The binder covers the N-terminal stretch of its target and the side chains of several nearby strands, a surface that mixes aliphatic and aromatic groups with a few acids. The target is a CARDB domain-containing protein from Katanobacteria, possibly just one domain of it, and the binder is an antibody Fv.

Target sequence: MGQVLPTQFQGENASIPWVLSFTWATTVSSPTSVTAYKNGSDVSSTVLSGSNSVSGTNLTLKNLGSTTGGELYIIDIVVAVDGVTDEWWLPVQVLKETTGKTT

Starting design: VH: EVQLQESGAELVRPGTSVKMSCKAAGYESFLSIIGWVKQRPGHGLEWIGDIFLLLGRTNYNEKFKGKATLTADTSSSTAYMQLSSLTSEDSALYYCARIDHRYGNRFAYWGQGTLVTVSA VL: DIVMTQSPASLSASVGETVTITCRASENVYIRLTWYQQKQGKSPQLLVYNANNLAEGVPSRFSGSGSGTQFSLKINSLQPEDFGSYYCQHNTGSTWTFGTGTKLEIK

Backbone model:
Amino acid sequence: MGQVLPTQFQGENASIPWVLSFTWATTVSSPTSVTAYKNGSDVSSTVLSGSNSVSGTNLTLKNLGSTTGGELYIIDIVVAVDGVTDEWWLPVQVLKETTGKTT
Amino acid sequence: EVQLQESGAELVRPGTSVKMSCKAAGYESFLSIIGWVKQRPGHGLEWIGDIFLLLGRTNYNEKFKGKATLTADTSSSTAYMQLSSLTSEDSALYYCARIDHRYGNRFAYWGQGTLVTVSA
Amino acid sequence: DIVMTQSPASLSASVGETVTITCRASENVYIRLTWYQQKQGKSPQLLVYNANNLAEGVPSRFSGSGSGTQFSLKINSLQPEDFGSYYCQHNTGSTWTFGTGTKLEIK
Repeated sequence: MGQVLPTQFQGENASIPWVLSFTWATTVSSPTSVTAYKNGSDVSSTVLSGSNSVSGTNLTLKNLGSTTGGELYIIDIVVAVDGVTDEWWLPVQVLKETTGKTT
Repeated sequence: EVQLQESGAELVRPGTSVKMSCKAAGYESFLSIIGWVKQRPGHGLEWIGDIFLLLGRTNYNEKFKGKATLTADTSSSTAYMQLSSLTSEDSALYYCARIDHRYGNRFAYWGQGTLVTVSA
Repeated sequence: DIVMTQSPASLSASVGETVTITCRASENVYIRLTWYQQKQGKSPQLLVYNANNLAEGVPSRFSGSGSGTQFSLKINSLQPEDFGSYYCQHNTGSTWTFGTGTKLEIK
């Protein structure tokens, strides 16, 4: 059973290493897996780059980039916090980086 | 406030199937994780499984694999549970409940329950 | 699987009394212990999470305590609306189990 985190927003031209901060925790392990989904399909190889890292109780994810504006991506994070493995779902709404149509 | 609306009571025959629904309301309700819980009269609560509405990802209690099938319609923010091969042991009150990130993996909001009666 | 055993199974008490109910886990569940309240004819409601945190709107007369395998829910100065059933639940591992339940009745 997983937890759905509040939806985050990024521009379609951005490459962002989202950070999960476990402020109540003593230990955070390297994640078992970090997977990105679009429309139910695994798109990790297309949109995730770099590596995951842990510093203190902060988990910095691979960069989310090369995304399509207007699409919703779900990042599925499986990680042990204080020895208990949980699943976290991070929704990221990607925004088009253009203004609306003008006359 | 988050609201969950379950479908109405069912009176069904043994050996048949029944499908019930749980509609989530509120902002971004399609991002809900909906769990299902069984309660028989004089018994406690049993977790059946859960589903992430957007992705259709399911988790099942091993006891209910083969009995319960969880599905979702993301566009209507509705979770469904189908119970197959009904017996008298399946007569129960079935709740749906939503997980809230503030409380972690806990059922923060509950529907009103769907009563299923399996009768010859 | 982790077995959750509640004590007592039923309890009679008067308004104004203080009561304690317990939940024992067969294995370490750390602080991942939740309490639910179910009033007669109503859906369960989240009462306590992470062993000792009150859910929003829960009166301060409720308190949870414990860690590991031994947990308690204490209700100070019982009110008429507190009568009903109470369930503990763990959320560790791959299986989620509710406790056996404690029915709190008015004396």

Numbering runs sequentially along each chain. Binder residues are marked heavy-chain or light-chain, and all others belong to the target. Every structure and every effect on binding here is computed from a model of the interface, and none is measured. Each trial is compared with the working design, the best so far.

## Trial 1: heavy-chain 30 and 57

The heavy-chain substitutions are F to W at position 30 and R to Q at position 57. The phenylalanine rests on L72, while the arginine hydrogen-bonds to Y37 and lies against W89.

Predicted affinity falls sharply. The model cannot place this variant with confidence, so there are no new contacts to read. Glutamine lacks arginine's reach and charge, but the bulkier tryptophan could also be responsible.

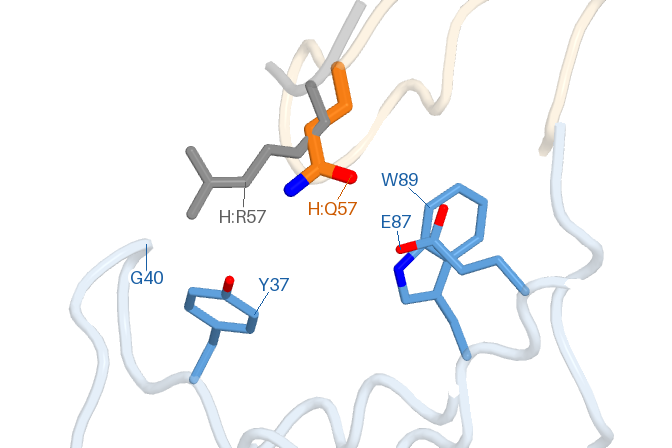
Heavy-chain R to Q at position 57 near Y37, G40, E87 and W89, with the old side chain gray, the new one orange and the target blue. Each close-up shows one of several predicted models, with close polar atoms joined by dashes; some don't hold up in repeat predictions, and the text doesn't count them.

## Trial 2: heavy-chain 57, 99 and 104

The heavy chain takes R to I at position 57, I to F at position 99 and G to T at position 104. The arginine contacts Y37 and W89, the isoleucine packs against M1, and the glycine grazes Q3.

The modelled interaction gets weaker, and no reliable pose emerges. Isoleucine cannot hydrogen-bond to Y37, though the added bulk in CDR-H3 may also matter.

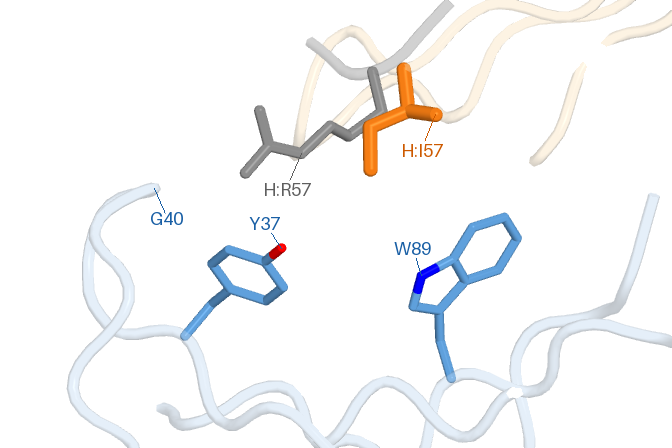
Heavy-chain R to I at position 57, with target Y37, G40 and W89.

## Trial 3: heavy-chain 57 and 101

Here the heavy chain has R to L at position 57, beside Y37 and W89, and H to V at position 101, where histidine leans on P6.

This variant is less likely to bind, by the model, and its placement is uncertain. All three variants lacking heavy-chain R57 lose a dependable pose, which suggests that the arginine helps anchor the binder, although it is never changed alone.

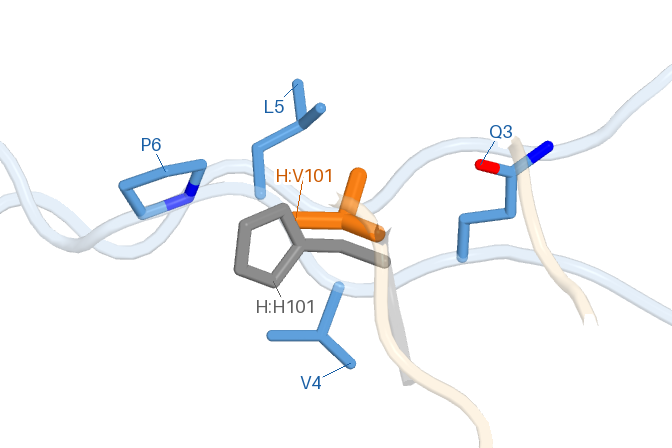
Heavy-chain H to V at position 101, with target Q3, V4, L5 and P6.

## Trial 4: heavy-chain 52, light-chain 30 and 32

Heavy-chain F to N at position 52 replaces a ring touching V4 and W89. It comes with light-chain Y to H at position 30 and R to G at position 32. Both old light-chain residues contact V84, and the arginine forms a salt bridge with D86.

The design is predicted to bind far more weakly. With no trustworthy pose, the cause is unclear, but a hydrophobic contact and a charge pair are plausibly lost together.

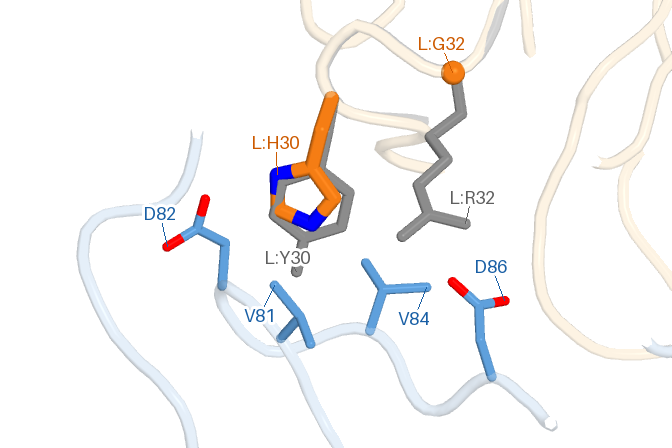
Light-chain R to G at position 32 and Y to H at position 30, laid onto the earlier design's pose, with target V81, D82, V84 and D86.

## Trial 5: heavy-chain 54 and 105

The heavy-chain substitutions are L to Y at position 54 and N to Q at position 105. The leucine touches I74, and the asparagine packs against M1 and hydrogen-bonds to its backbone.

Predicted affinity rises, and both substitutions enter the working design. Tyrosine keeps the I74 contact. Glutamine, one carbon longer, retains the M1 contacts, reaches Q3 and hydrogen-bonds to D86. That reach may help in this setting, but either change could supply the gain.

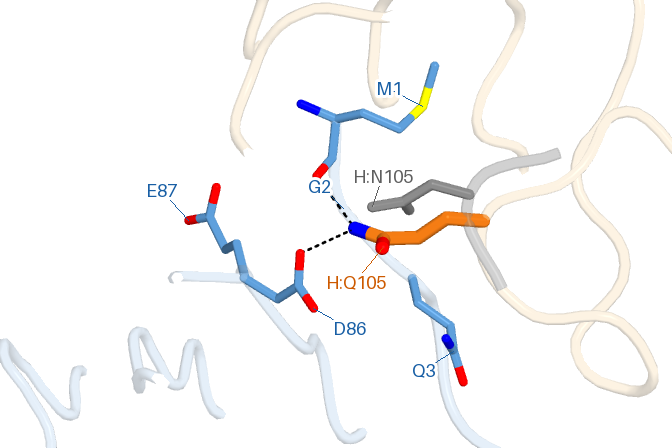
Heavy-chain N to Q at position 105, with target M1, G2, Q3, D86 and E87.

## Trial 6: heavy-chain 52, light-chain 94

Heavy-chain F to Y at position 52 adds a hydroxyl to the ring on V4 and W89. Light-chain S to A at position 94 removes one from a residue that just brushes M1.

The modelled interface deteriorates greatly. The tyrosine hydrogen-bonds to E87 and the G2 backbone and keeps W89, but loses V4, while the alanine makes no lasting contact. New hydrogen bonds may not repay the cost of burying a polar group and disturbing hydrophobic packing.

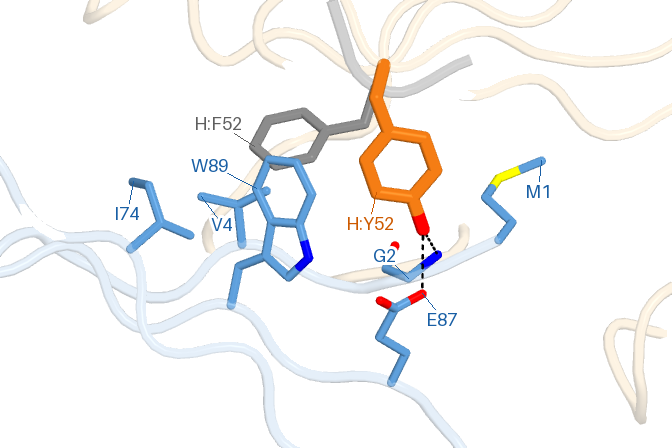
Heavy-chain F to Y at position 52, with target M1, G2, V4, I74, E87 and W89.

## Trial 7: heavy-chain 104 and 105, light-chain 32

Heavy-chain G to T at position 104 and Q to H at position 105 accompany light-chain R to D at position 32. The glycine skims Q3, the glutamine contacts M1, Q3 and D86, and the arginine touches V84 and pairs with D86.

The model predicts weaker binding. Threonine still only skims Q3, histidine packs on D86 without the glutamine's hydrogen bonds, and aspartate leaves the target. Putting a negative charge near D86 is a likely contributor.

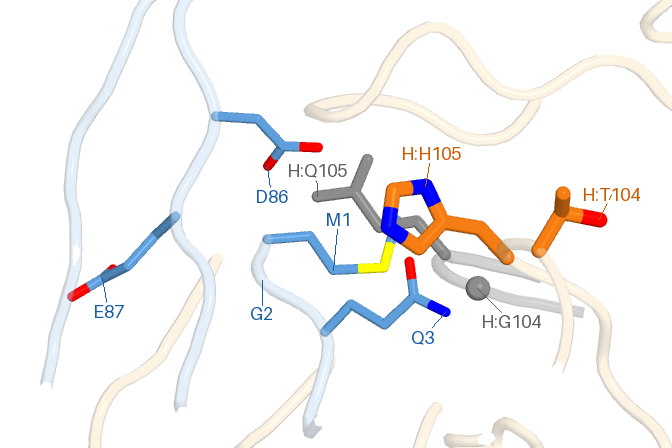
Heavy-chain Q to H at position 105 and G to T at position 104, with target M1, G2, Q3, D86 and E87.

## Trial 8: heavy-chain 31, light-chain 96

This trial pairs heavy-chain L to F at position 31 with light-chain W to F at position 96. The leucine sits on P91 and the tryptophan on M1.

Predicted affinity drops steeply. Yet heavy-chain F31 touches V4, L72 and I74 as well as P91, and light-chain F96 still meets M1. The contacts do not explain the result, and touching more residues need not mean fitting better.

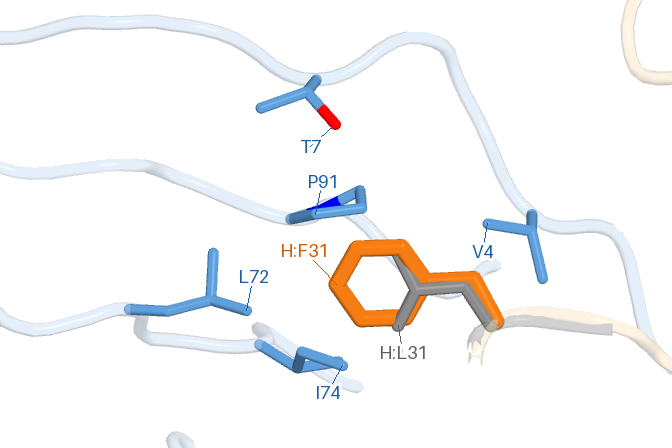
Heavy-chain L to F at position 31, with target V4, T7, L72, I74 and P91.

## Trial 9: heavy-chain 99, light-chain 94

The substitutions are heavy-chain I to R at position 99 and light-chain S to R at position 94. The isoleucine packs against M1, which the serine only grazes.

The modelled interaction gets stronger, and both arginines are carried forward. Heavy-chain R99 keeps M1 and hydrogen-bonds to the G2 backbone, while light-chain R94 lightly touches M1, T85 and D86. Heavy-chain H101 gains L5 and heavy-chain Q105 bonds to the V4 backbone, although heavy-chain I33 and D50 lose contacts. A better hold on the N-terminal backbone, or positive charge near the target's acids, may account for the gain.

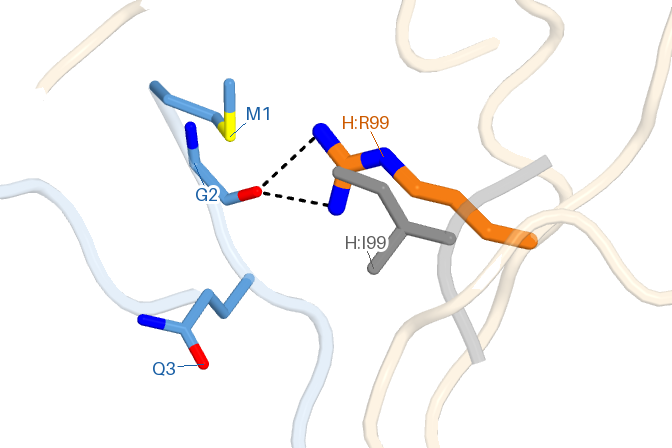
Heavy-chain I to R at position 99, with target M1, G2 and Q3.

## Trial 10: heavy-chain 55 and 105, light-chain 91

Heavy-chain L to M at position 55 and Q to N at position 105 come with light-chain N to W at position 91. The leucine contacts Y37 and W89, the glutamine contacts Q3 and the V4 backbone, and the light-chain asparagine has no steady partner.

Predicted affinity is essentially unchanged, so the working design stays. Methionine adds I74, the new asparagine keeps Q3 but lacks the V4 hydrogen bond, and tryptophan brushes Q3 and D86. Gains and losses may cancel.

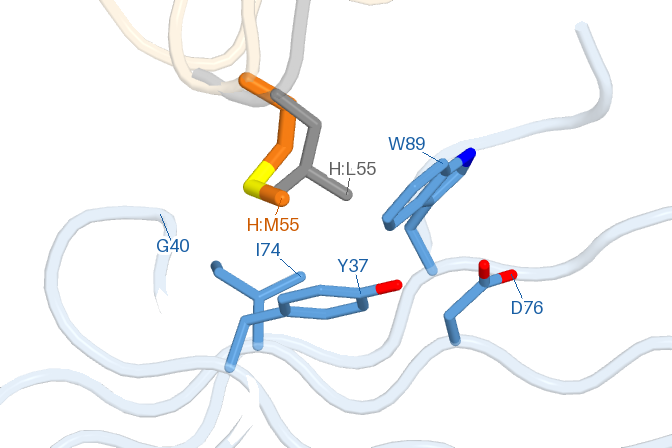
Heavy-chain L to M at position 55, with target Y37, G40, I74, D76 and W89.

## Trial 11: heavy-chain 54, light-chain 96

Heavy-chain Y to M at position 54 joins light-chain W to F at position 96. The tyrosine now packs against L72 and I74 and hydrogen-bonds to the N39 backbone, and the tryptophan touches M1.

By the model, binding becomes less likely. Methionine keeps only I74, and phenylalanine loses M1. Both variants with light-chain F96 fare worse, hinting that the larger ring fits better, though each carries another substitution.

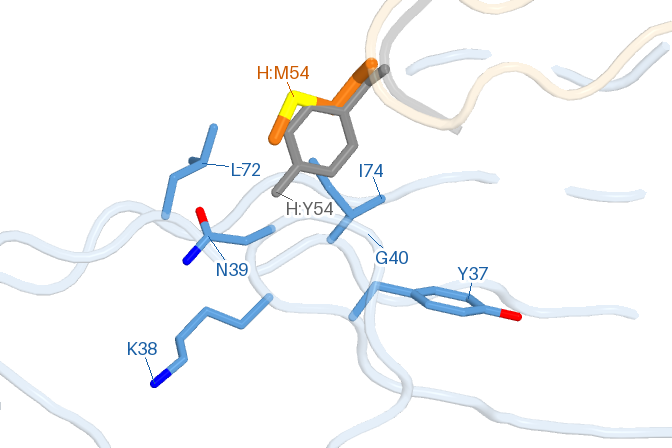
Heavy-chain Y to M at position 54, with target Y37, K38, N39, G40, L72 and I74.

## Trial 12: heavy-chain 54, 55 and 105

The heavy chain takes Y to Q at position 54, L to M at position 55 and Q to N at position 105. The old residues contact, respectively, N39, L72 and I74; Y37 and W89; and Q3 and V4.

The design is predicted to bind more tightly, and all three are kept. Glutamine holds L72 and I74 without the N39 bond, and methionine trades W89 for I74. Asparagine packs on Q3 and V4 and this time bonds to the V4 backbone. Trial 10 shares the last two substitutions, so the new glutamine may be what helps, but that trial also alters light-chain position 91.

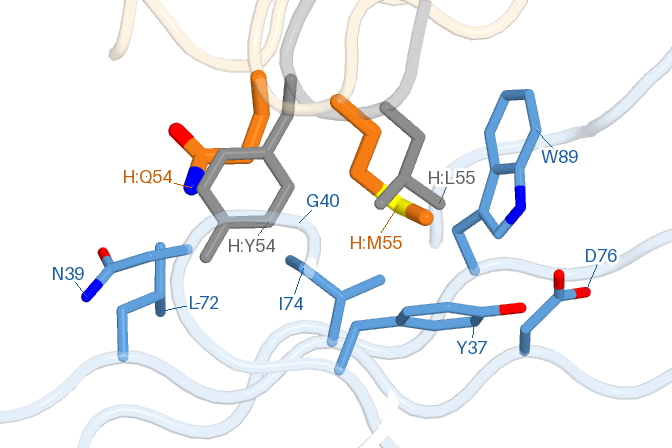
Heavy-chain L to M at position 55 and Y to Q at position 54, with target Y37, N39, G40, L72, I74, D76 and W89.

## Trial 13: heavy-chain 101, light-chain 32 and 91

Heavy-chain H to F at position 101 is combined with light-chain R to Y at position 32 and N to D at position 91. The histidine covers L5 and P6, the arginine contacts V84 and D86, and the asparagine has no regular contact.

The modelled interaction gets much weaker. Phenylalanine keeps only P6, aspartate finds no partner, and tyrosine hydrogen-bonds to W24 and D82 instead. The lost D86 salt bridge is a plausible cause, as in trials 4 and 7.

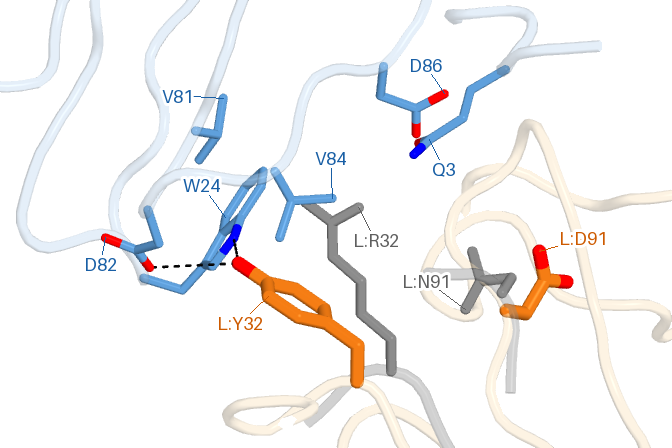
Light-chain R to Y at position 32 and N to D at position 91, with target Q3, W24, V81, D82, V84 and D86.

## Trial 14: heavy-chain 33 and 99, light-chain 94

Heavy-chain I to D at position 33 and R to S at position 99 come with light-chain R to H at position 94. The isoleucine contacts Q3, V4 and W89, the heavy-chain arginine bonds to the G2 backbone, and the light-chain arginine grazes M1.

Predicted affinity falls a long way. Aspartate bonds to the G2 backbone and keeps W89 but loses Q3 and V4. Serine hardly reaches G2, and histidine has no stable contact. An acid among hydrophobic groups is probably costly, as may be losing both arginines.

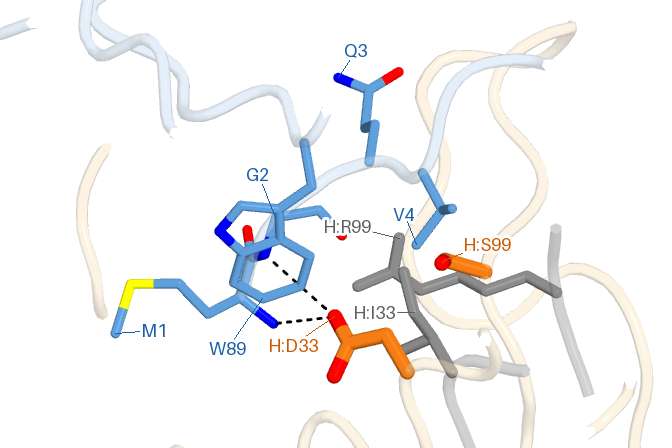
Heavy-chain I to D at position 33 and R to S at position 99, with target M1, G2, Q3, V4 and W89.

## Trial 15: heavy-chain 33 and 52

The heavy chain has I to Y at position 33 and F to I at position 52. Both old residues pack against V4 and W89, and the isoleucine also meets Q3.

The modelled interface deteriorates severely, leaving no credible pose. The pair still offers one ring and one branched chain, so the exact shape at each position probably matters.

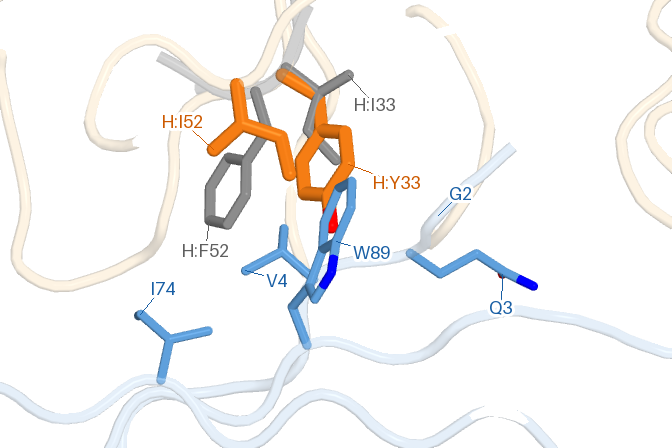
Heavy-chain I to Y at position 33 and F to I at position 52, laid onto the earlier design's pose, with target G2, Q3, V4, I74 and W89.

## Trial 16: heavy-chain 105, light-chain 32 and 93

Heavy-chain N to Q at position 105 accompanies light-chain R to S at position 32 and G to L at position 93. The asparagine contacts Q3 and V4, the arginine V84 and D86, and the glycine is just in touch with M1 and V84.

This variant is far less likely to bind, by the model. Glutamine keeps Q3 and the V4 hydrogen bond, serine loses the target, and leucine packs against V84 and D86. Hydrophobic contact with D86 seems a poor replacement for a salt bridge.

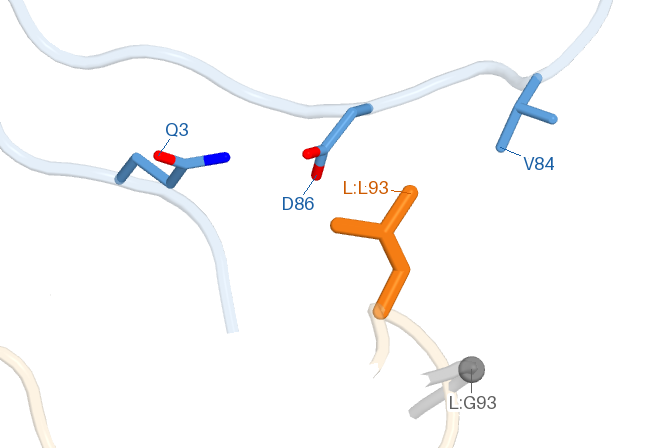
Light-chain G to L at position 93, with the old binder laid onto the new pose, beside target Q3, V84 and D86.

## Trial 17: heavy-chain 30 and 55, light-chain 95

Heavy-chain F to D at position 30 and M to L at position 55 join light-chain T to K at position 95. The phenylalanine rests on L72, the methionine on Y37 and I74, and the threonine has no consistent contact.

The modelled interface improves, and all three substitutions are kept. Leucine contacts Y37, I74 and W89, aspartate barely reaches L72, and lysine brushes M1, which light-chain N91 now packs against. Regaining W89 may help, and the ring at heavy-chain position 30 appears dispensable.

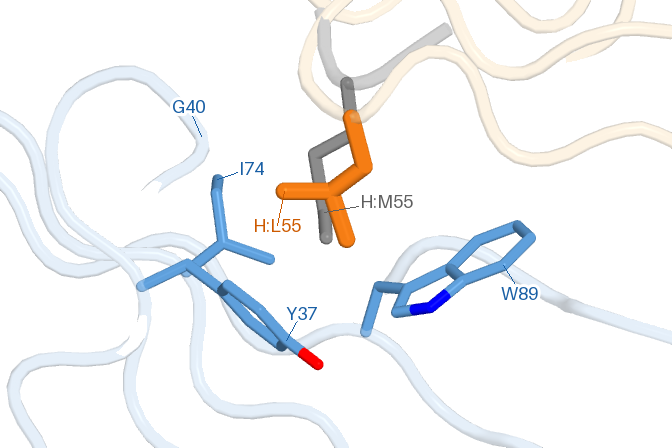
Heavy-chain M to L at position 55, with target Y37, G40, I74 and W89.

## The resulting design

The design from trial 17 is the best overall, with a confidently modelled interface and far stronger predicted binding than the start. It differs from the start by heavy-chain D30, Q54 and R99 and light-chain R94 and K95.

Final design: VH: EVQLQESGAELVRPGTSVKMSCKAAGYESDLSIIGWVKQRPGHGLEWIGDIFLQLGRTNYNEKFKGKATLTADTSSSTAYMQLSSLTSEDSALYYCARRDHRYGNRFAYWGQGTLVTVSA VL: DIVMTQSPASLSASVGETVTITCRASENVYIRLTWYQQKQGKSPQLLVYNANNLAEGVPSRFSGSGSGTQFSLKINSLQPEDFGSYYCQHNTGRKWTFGTGTKLEIK

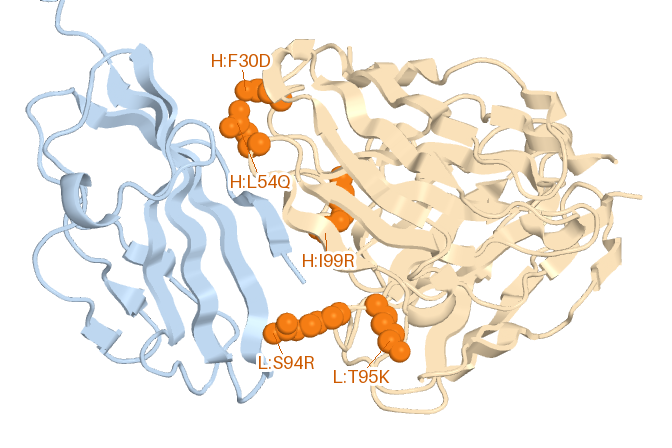
The whole final complex, target pale blue and binder pale orange, with side chains that differ from the start as orange spheres.

## What this target wants

Because substitutions always come in groups, the roles of single residues remain inferences. The predictions favor a closely fitted hydrophobic center: heavy-chain I33 and F52 on V4 and W89, heavy-chain L55 on Y37, I74 and W89, and heavy-chain L31 on P91. Heavy-chain Q54 lies alongside on L72 and I74.

They also favor arginines facing the acids. In the final model, heavy-chain R57 pairs with D76 and E87 while contacting Y37 and W89, and light-chain R32 pairs with D86.

Along the N-terminal stretch, the favored design offers hydrogen bonds from heavy-chain R99 to the G2 backbone, from an amide at heavy-chain position 105 to the V4 backbone, and between heavy-chain E28 and T7. Heavy-chain H101 covers L5 and P6, and light-chain N91, R94 and W96 pack around M1.

The predictions argue against removing heavy-chain R57 or light-chain R32, adding polar groups or changing shape at heavy-chain positions 33 and 52, and shrinking light-chain W96. Extra contacts are not favored when they cost central packing or a salt bridge.